Student: The target is a winged helix family transcriptional regulator from Actinomycetes, possibly just one domain of it.

Target sequence: MIKVQEISIDPSTRRAWRAGEEITLSRKEFDLVHALITRAGDIVTRDELMREVWHTSFWTSSKTIDVHLGWVRRKLGDDSRRPHLITTIRGKGLRFEKSSPAA

Starting nanobody, numbered sequentially like the target: QVQLVESGGGLVQAGGSLRLSCAASGNISSRYEVGWYRQTPGSQRELVATILIDRRTNAGNTNYVDSVKGRFTISGDNAKNTVYLQMSSLKPEDTAVYYCNLDPDMYGRRYDPDYWGQGTQVTVSS

Computed backbone of the complex, before any changes:
């Protein structure tokens, strides 16, 4: 069980919860969250995400990351304009925040 | 092993419709995800739509990229192990080779491969 802020995941069962309530993630959505939350506080590059979640690096457009991020944000309750869970670091990658930013 | 066969591609005028099929055969689990991707020459494959199939509940959760929302519909026929992409209001920019991708059982091992079909050409004339 990995927990950061209100989000918990269990990699062995591939289940996820938001504030104690179970949420349903697709395979790619779970793998995206898993890759980020295990490295909470660190930037995970787009190349790393393509390799780890989509298992390819050059044939599939990395825009699929942004599409899935949008879907993930809705399911996790993360505001796409001012996110508290997953931050886009322009030109570098994505970061799962260890704690919510100051209001 | 899973094999995927796409069909239904062809030449169609702008504003027209096509239905693509992705027929899956082999050892398919009760829960899996199918995605439609498309590719133009010189570009990478881009996601179009996904459906998460659960044959036990007969559920099919769908997602679409913004550029096809309201025009394309992804659906499944569990009895035939077939996923469809109904394409309506087609535009010349929808011209591409369309591939289906099957991501097997969500609880499978991390290194289990995705499966891809060989693709079907869709050409939308202006």
């Amino acid at each position: 069980m990995i927990k950061v802020q209100e989000i918990s995941i269990d990699p062995s069962t591939r289940r996820a919860w938001r504030a104690g309530e179970e949420i349903t993630l697709s395979r790619k959505e779970f793998d995206l969250v898993h890759a980020l939350i295990t490295r909470a506080g660190d930037i995970v590059t787009r190349d790393e995400l393509m390799r780890e979640v989509w298992h390819t690096s050059f044939w599939t457009s990395s825009k699929t990351i942004d599409v899935h991020l949008g879907w993930v944000r809705r399911k996790l309750g993360d505001d796409s304009r001012r996110p508290h869970l997953i931050t886009t670091i322009r030109g570098k990658g994505l970061r799962f925040e260890k704690s919510s930013p100051a209001a | 092993q899973v094999q995927l066969v796409e069909s239904g591609g062809g030449l169609v005028q702008a504003g027209g419709s096509l239905r693509l099929s992705c027929a899956a055969s082999g050892n398919i689990s009760s829960r899996y995800e199918v995605g439609w991707y498309r590719q133009t020459p010189g570009s990478q494959r881009e996601l179009v739509a996904t459906i998460l199939i659960d044959r036990r509940t007969n559920a099919g959760n769908t997602n679409y990229v913004d550029s096809v929302k309201g025009r394309f519909t992804i659906s499944g026929d569990n009895a035939k192990n077939t996923v469809y992409l109904q394409m309506s209001s087609l535009k010349p920019e929808d011209t591409a080779v369309y591939y289906c991708n099957l991501d097997p059982d969500m609880y499978g091992r991390r290194y289990d491969p995705d499966y891809w079909g060989q693709g079907t050409q869709v050409t939308v004339s202006s």

All structures and binding outcomes here are computed, not measured.

The first candidate combines Thr50Leu in the binder's CDR2 with Met106Phe in CDR3. What happens?

Tutor: Thr50 grazes target Trp71, while Met106 rests on target Ser26 and hydrogen-bonds through its backbone to Arg14. Predicted binding is essentially unchanged, so the start remains the current lead. The candidate's placement is too uncertain to read contacts from.

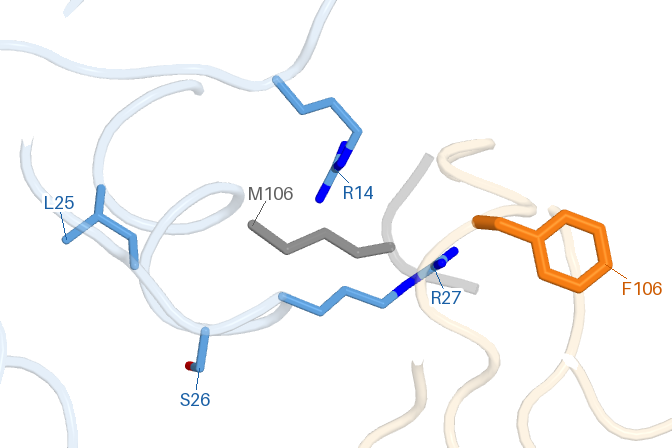
Met106Phe overlaid on the earlier pose near target Arg14 and Ser26, with the old side chain gray, the new orange and target residues blue. The close-ups each come from a single predicted structure, whose polar contacts are dashed; the discussion ignores those that don't recur across predictions.

Student: What about Thr50Trp with Asp103Tyr?

Tutor: Thr50 only brushes target Trp71, but Asp103 in CDR3 forms salt bridges with target Arg27 and Lys28. Predicted binding is weaker, with no reliable pose. Losing the acid beside that basic pair may hurt, as might tryptophan's bulk.

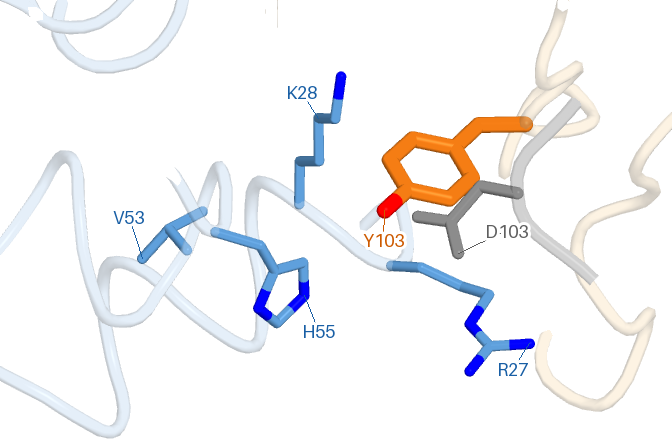
Asp103Tyr with target Arg27, Lys28 and His55.

Student: And Glu33Tyr with Pro104Gln?

Tutor: Glu33 in CDR1 lightly touches target Ser26, Arg27 and Lys28, and Pro104 skims Arg27. The pair weakens predicted binding and leaves the pose unsettled. Possibly it gives up both charge attraction and proline's stiffening of CDR3.

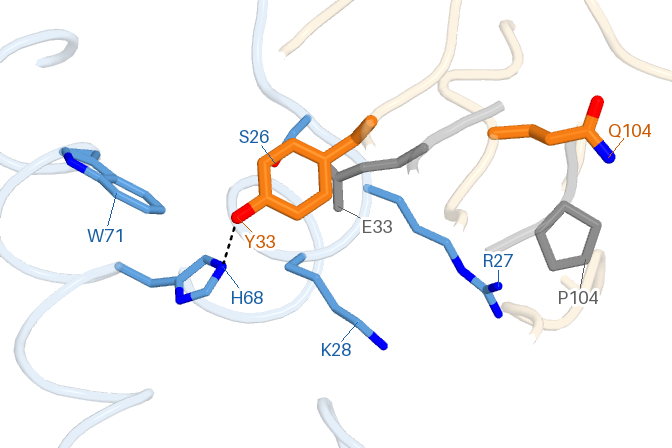
Glu33Tyr and Pro104Gln with target Ser26, Arg27, Lys28 and Trp71.

Student: How do Glu33Gln, Asp112Arg and Asp114Asn fare?

Tutor: Glu33 and Asp112 lie at the edge of target Arg27, and Asp114 pairs with target Lys28. Predicted binding comes out weaker. There is no dependable pose, but removing acids and adding arginine plausibly suits this positive patch poorly.

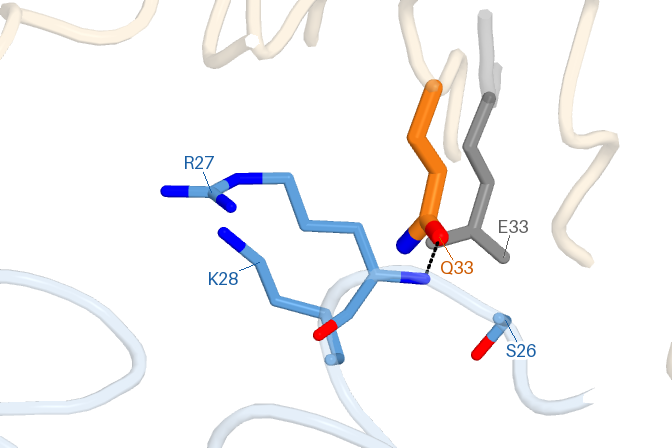
Glu33Gln with target Ser26, Arg27 and Lys28.

Student: Suppose we pair Thr50Leu with Asp103Lys?

Tutor: Thr50 skims target Trp71, and Asp103 bridges to target Arg27 and Lys28. Binding is predicted to be weaker, with uncertain docking. Leu50 appeared earlier without a net loss, so suspicion falls on lysine being repelled by the basic pair.

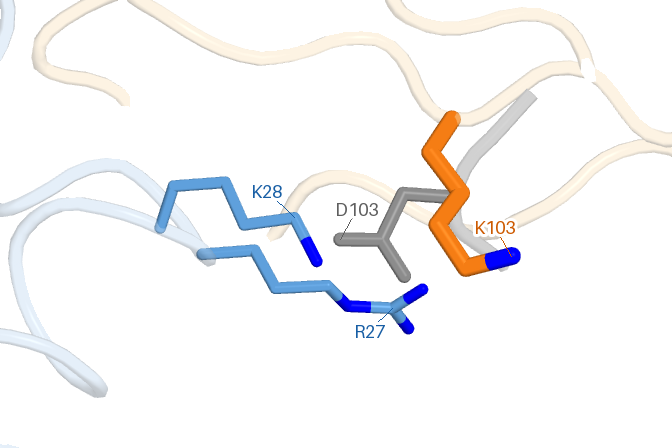
Asp103Lys with target Arg27 and Lys28.

Student: What about Asp105Glu, Tyr107His and Arg110Thr, all in CDR3?

Tutor: Asp105 grazes target Arg27, and Tyr107 target Thr13 and Arg14. Arg110 hydrogen-bonds to target His34 and forms a salt bridge with Glu52. Predicted binding weakens, and no clear pose emerges. Short, neutral threonine probably cannot replace arginine's links.

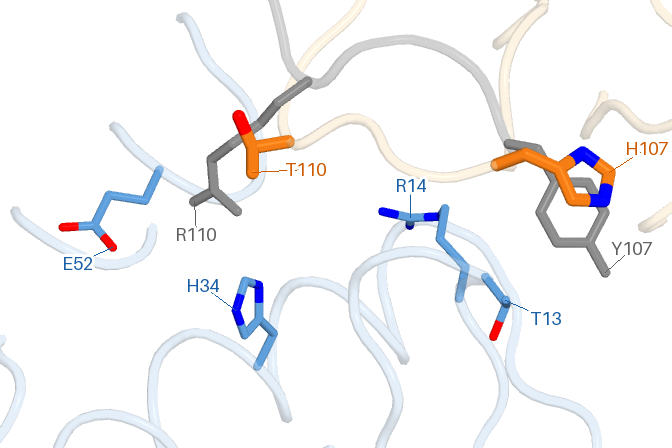
Arg110Thr and Tyr107His with target Thr13, Arg14, His34 and Glu52.

Student: And Asp103Ser, Asp105Thr and Arg110Glu?

Tutor: Asp103 and Arg110 hold salt bridges to the target, while Asp105 brushes its Arg27. The prediction is weaker binding, without a trustworthy pose. Those charge pairs are presumably lost, and binder Glu110 could repel target Glu52.

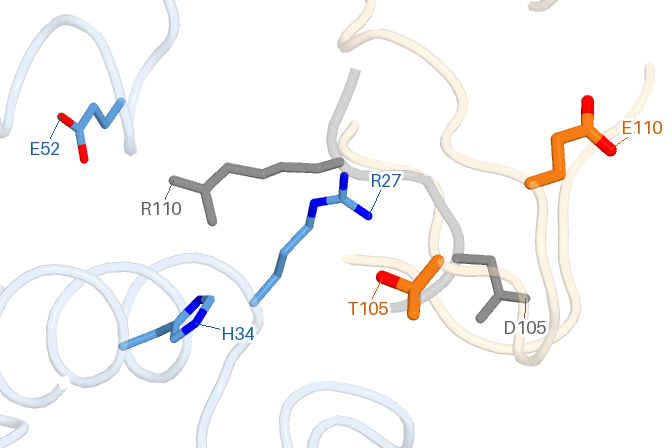
Arg110Glu and Asp105Thr overlaid on the earlier pose, near target Arg27, His34 and Glu52.

Student: What does Thr50Ile with Asp105Ser do?

Tutor: The old residues make glancing contact with target Trp71 and Arg27, respectively. Predicted binding stays about level, and the current lead stands. Ile50 packs against Trp71 and Ser105 still grazes Arg27, but the binder loses its Met106 bond to Arg14 and Arg110 bridge to Glu52. Gains and losses may cancel.

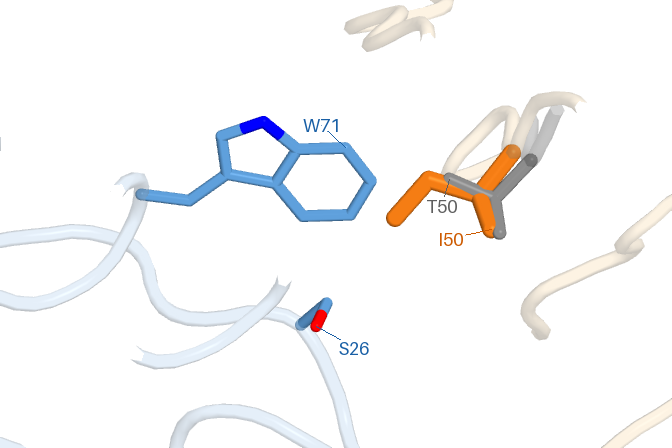
Thr50Ile with target Ser26 and Trp71.

Student: How about Pro104Arg, Asp105Asn and Asp114Asn?

Tutor: Pro104 and Asp105 skim target Arg27, and Asp114 bridges to target Lys28. These swaps give weaker predicted binding and an unresolved pose. Again, a more positive CDR3 may be mismatched with this basic surface.

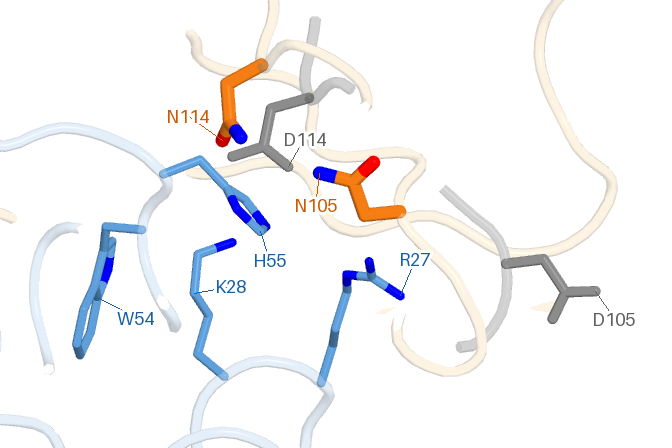
Asp114Asn and Asp105Asn with target Arg27, Lys28, Trp54 and His55.

Student: And Arg31Ile, Asp105Asn and Arg109Phe?

Tutor: Arg31 in CDR1 brushes target Thr24 and Leu25, while the other two brush Arg27. Predicted binding is weaker, with no firm placement. Such faint original contacts don't explain the loss.

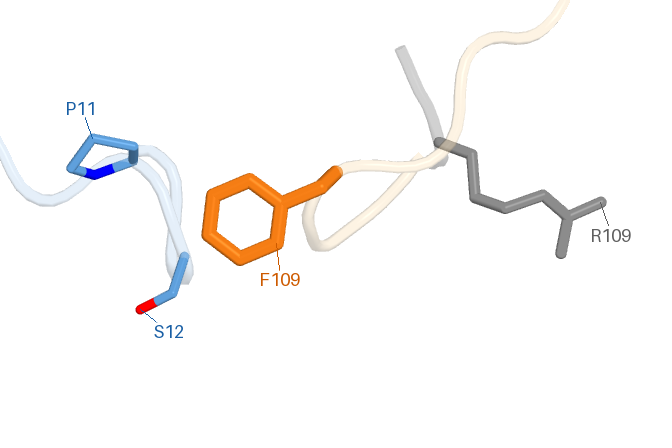
Arg109Phe overlaid on the earlier pose, near target Pro11 and Ser12.

Student: What comes of Glu33His, Thr50Trp and Asp105Trp?

Tutor: Glu33 and Asp105 sit at the fringe of target Arg27, and Thr50 at that of Trp71. The candidate is predicted to bind more weakly. Its pose is unreliable, so crowding by the large rings is only a guess.

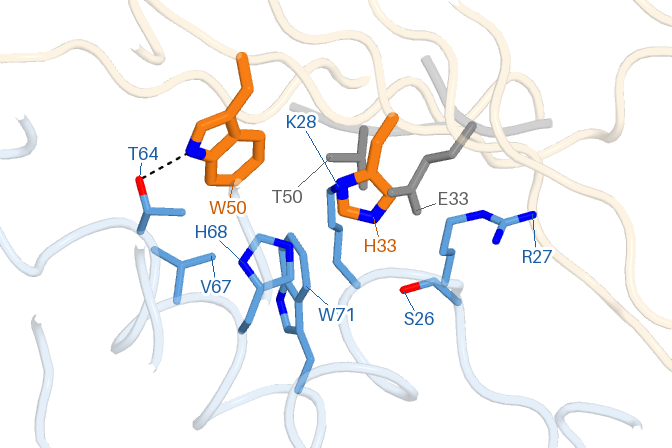
Glu33His and Thr50Trp with target Arg27, Lys28, His68 and Trp71.

Student: What of Glu33Ile, Asp105Lys and Asp112Lys?

Tutor: All three acids lightly touch target Arg27. Weaker binding is predicted, with no settled pose. Even loosely placed acids can attract a basic patch, which the new lysines would tend to repel.

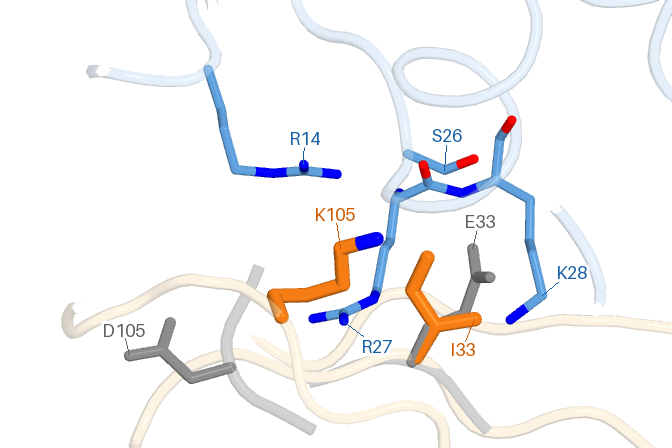
Glu33Ile and Asp105Lys overlaid on the earlier pose, near target Arg14, Arg27 and Lys28.

Student: How do Gly108Thr, Arg109Thr and Asp114Glu do?

Tutor: Gly108 has no lasting target contact, Arg109 grazes target Arg27, and Asp114 pairs with Lys28. Predicted binding turns weaker, and the pose is doubtful. Position 114 stays acidic, so its longer reach or an altered loop shape may matter.

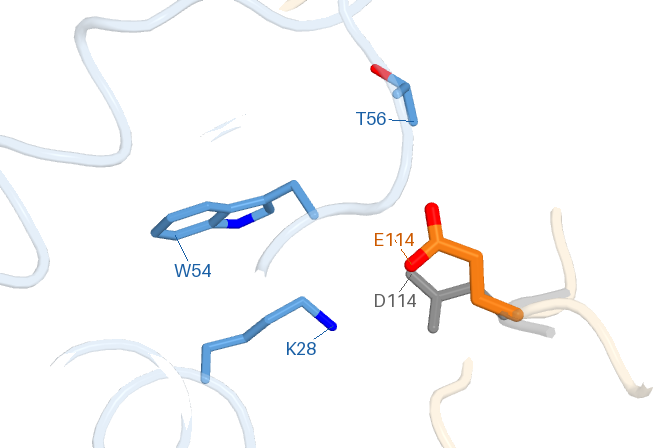
Asp114Glu overlaid on the earlier pose, near target Lys28, Trp54 and Thr56.

Student: And Glu33Val with Arg109Glu?

Tutor: Both old residues skim target Arg27, with Glu33 also near Ser26 and Lys28. Predicted binding is weaker, and docking is unclear. The contacts offer no explanation, but evidently a more negative binder is not automatically favored.

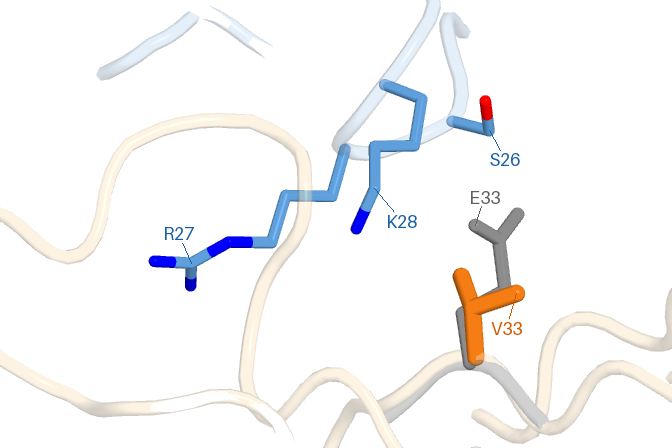
Glu33Val overlaid on the earlier pose, near target Ser26, Arg27 and Lys28.

Student: What about Leu52Asp with Met106Thr?

Tutor: Leu52 in CDR2 grazes target Ser26, while Met106 lies against Ser26 and bonds to Arg14. Predicted binding is much stronger, making this the current lead. Asp52 packs on Ser26, and Thr106 has no steady contact. Binder Glu33 now hydrogen-bonds to the backbone of target Arg27 and Lys28, and Asp103 packs on Lys28. An acid may suit this basic helix start better than leucine, though neither swap is tested alone.

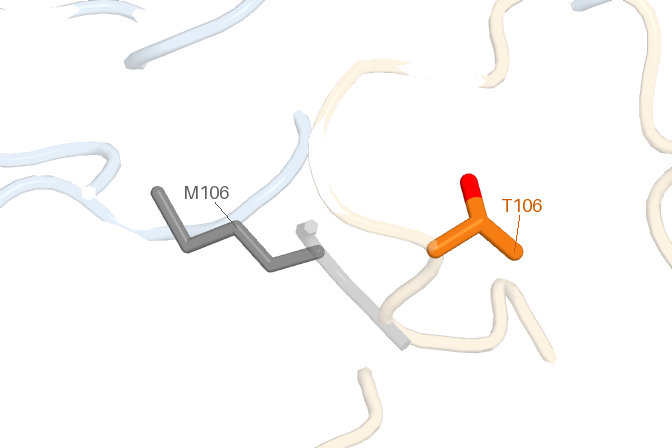
Met106Thr with the old binder overlaid on the new pose, and no target residue close enough to draw.

Student: From there, what do Arg31Met, Glu33Thr and Pro113Ser do?

Tutor: Arg31 brushes target Leu25 and Arg27, Glu33 makes those backbone bonds, and Pro113 has no steady contact. Binding is predicted to be stronger, so this becomes the current lead. Met31 grazes Arg27, Thr33 packs on Lys28, and Ser113 stays free. Binder Asp52 now packs on Arg27 and bonds to its backbone, perhaps given room by the smaller Thr33, and Asn63 bonds to target Glu29.

Binder Asp103 also escapes the like charge of target Asp31. These gains apparently outweigh losing Glu33's bonds, Leu47's packing on target Val67 and Asp112's backbone bond to target His55.

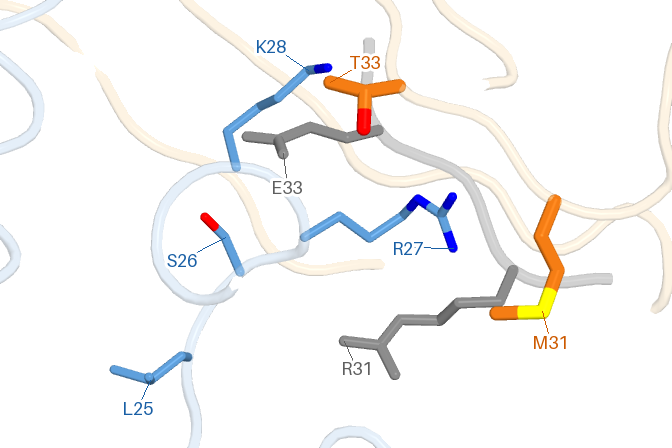
Glu33Thr and Arg31Met with target Leu25, Ser26, Arg27 and Lys28.

Student: What about Thr33Ser, Asp52Ser and Asp105Thr?

Tutor: Thr33 packs on target Lys28, Asp52 holds Ser26 and Arg27, and Asp105 now packs on and bonds to target His55. Predicted binding is much weaker, with no credible pose. Smaller or uncharged replacements probably loosen several holds at once.

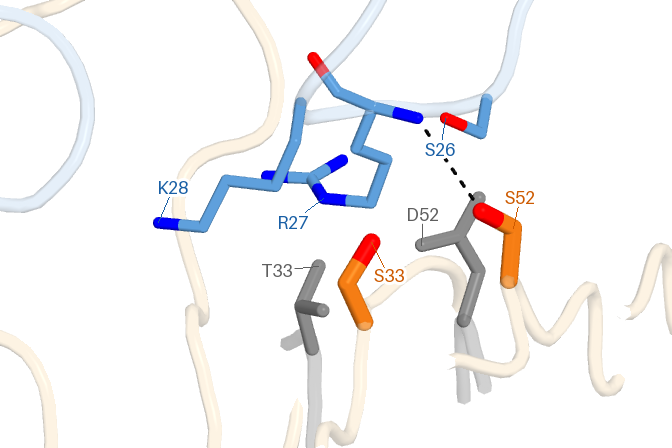
Asp52Ser and Thr33Ser with target Ser26, Arg27 and Lys28.

Student: And Tyr32Phe, Thr106Phe and Asp114Gln?

Tutor: In the current lead, Tyr32 grazes target Arg27, Thr106 has come to rest on Arg14, and Asp114 only brushes Trp54 and Thr56. Stronger predicted binding makes this the new current lead. Phe32 still grazes Arg27, and Phe106 packs on Arg14, where a ring could suit arginine's flat, charged end. Gln114 packs on target His55 and bonds to its backbone, plausibly through its longer reach and amide donor. Binder Asp103 also packs on His55, and Asp105's backbone bonds to Arg27. The credit cannot be divided.

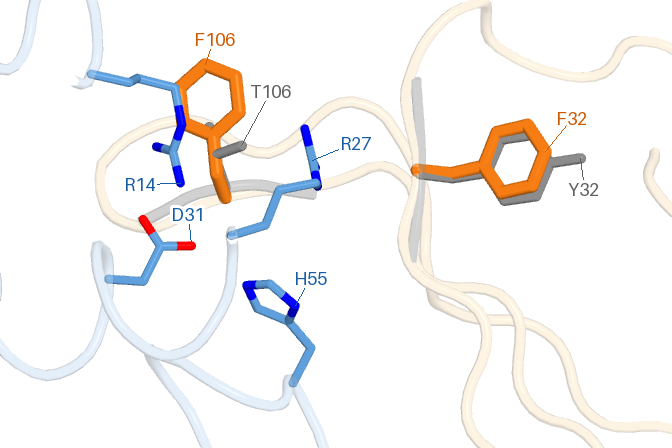
Thr106Phe and Tyr32Phe with target Arg14, Arg27, Asp31 and His55.

Student: How do Phe32Tyr, Asp52Leu and Tyr107Gly fare?

Tutor: Phe32 skims target Arg27, and Asp52 bonds to that residue's backbone. Tyr107 now packs against target Asp31, His34, Ala35 and Glu52, bonding to Arg39 and, through its own backbone, Asp31. Predicted binding is far weaker, and the pose is uncertain. Leucine's side chain cannot hydrogen-bond and glycine has no ring to pack, so either could be responsible.

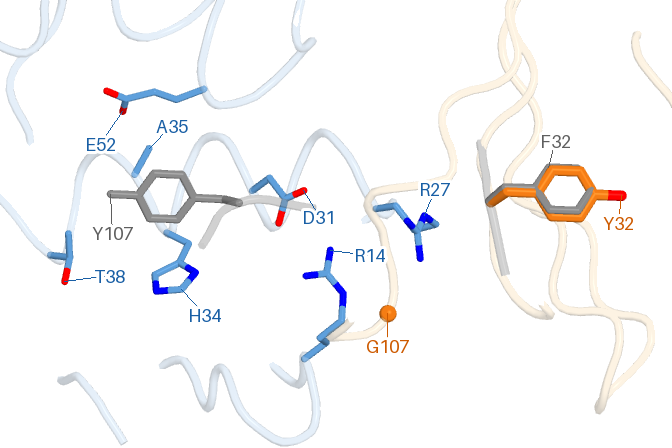
Tyr107Gly and Phe32Tyr overlaid on the earlier pose, near target Arg27, Asp31, His34 and Glu52.

Student: Which design is best overall?

Tutor: The one carrying Arg31Met, Tyr32Phe, Glu33Thr, Leu52Asp, Met106Phe, Pro113Ser and Asp114Gln. Its modelled interface is confident, and its predicted binding is far stronger than the start's.

Final sequence: QVQLVESGGGLVQAGGSLRLSCAASGNISSMFTVGWYRQTPGSQRELVATIDIDRRTNAGNTNYVDSVKGRFTISGDNAKNTVYLQMSSLKPEDTAVYYCNLDPDFYGRRYDSQYWGQGTQVTVSS

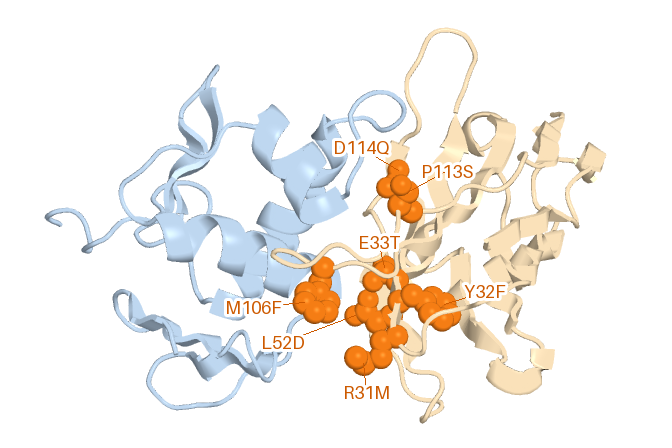
The final complex, with the target pale blue, the binder pale orange and side chains changed from the start as orange spheres.

Student: So what does this target want?

Tutor: The predictions favor acids at binder positions 52 and 103 and a compact threonine at 33, gathered around target Ser26, Arg27 and Lys28. They favor aromatic rings at 106, against target Arg14, and 107, against the helix bearing Asp31 and His34, plus glutamine at 114 to reach His55.

The unvaried framework carries the rest. Binder Tyr37, Gln44 and Arg45 hold the target loop from Phe58 to Ser61, Leu47 and Val65 offer nonpolar packing to target Trp71 and Val67, Glu46 pairs with target Lys63, and Asn63 bonds to target Glu29.

The predictions disfavor adding positive charge near target Arg27 and Lys28, removing the binder's acids at 52 or 103, and stripping the ring from 107. Because the swaps come in groups, each preference remains an inference.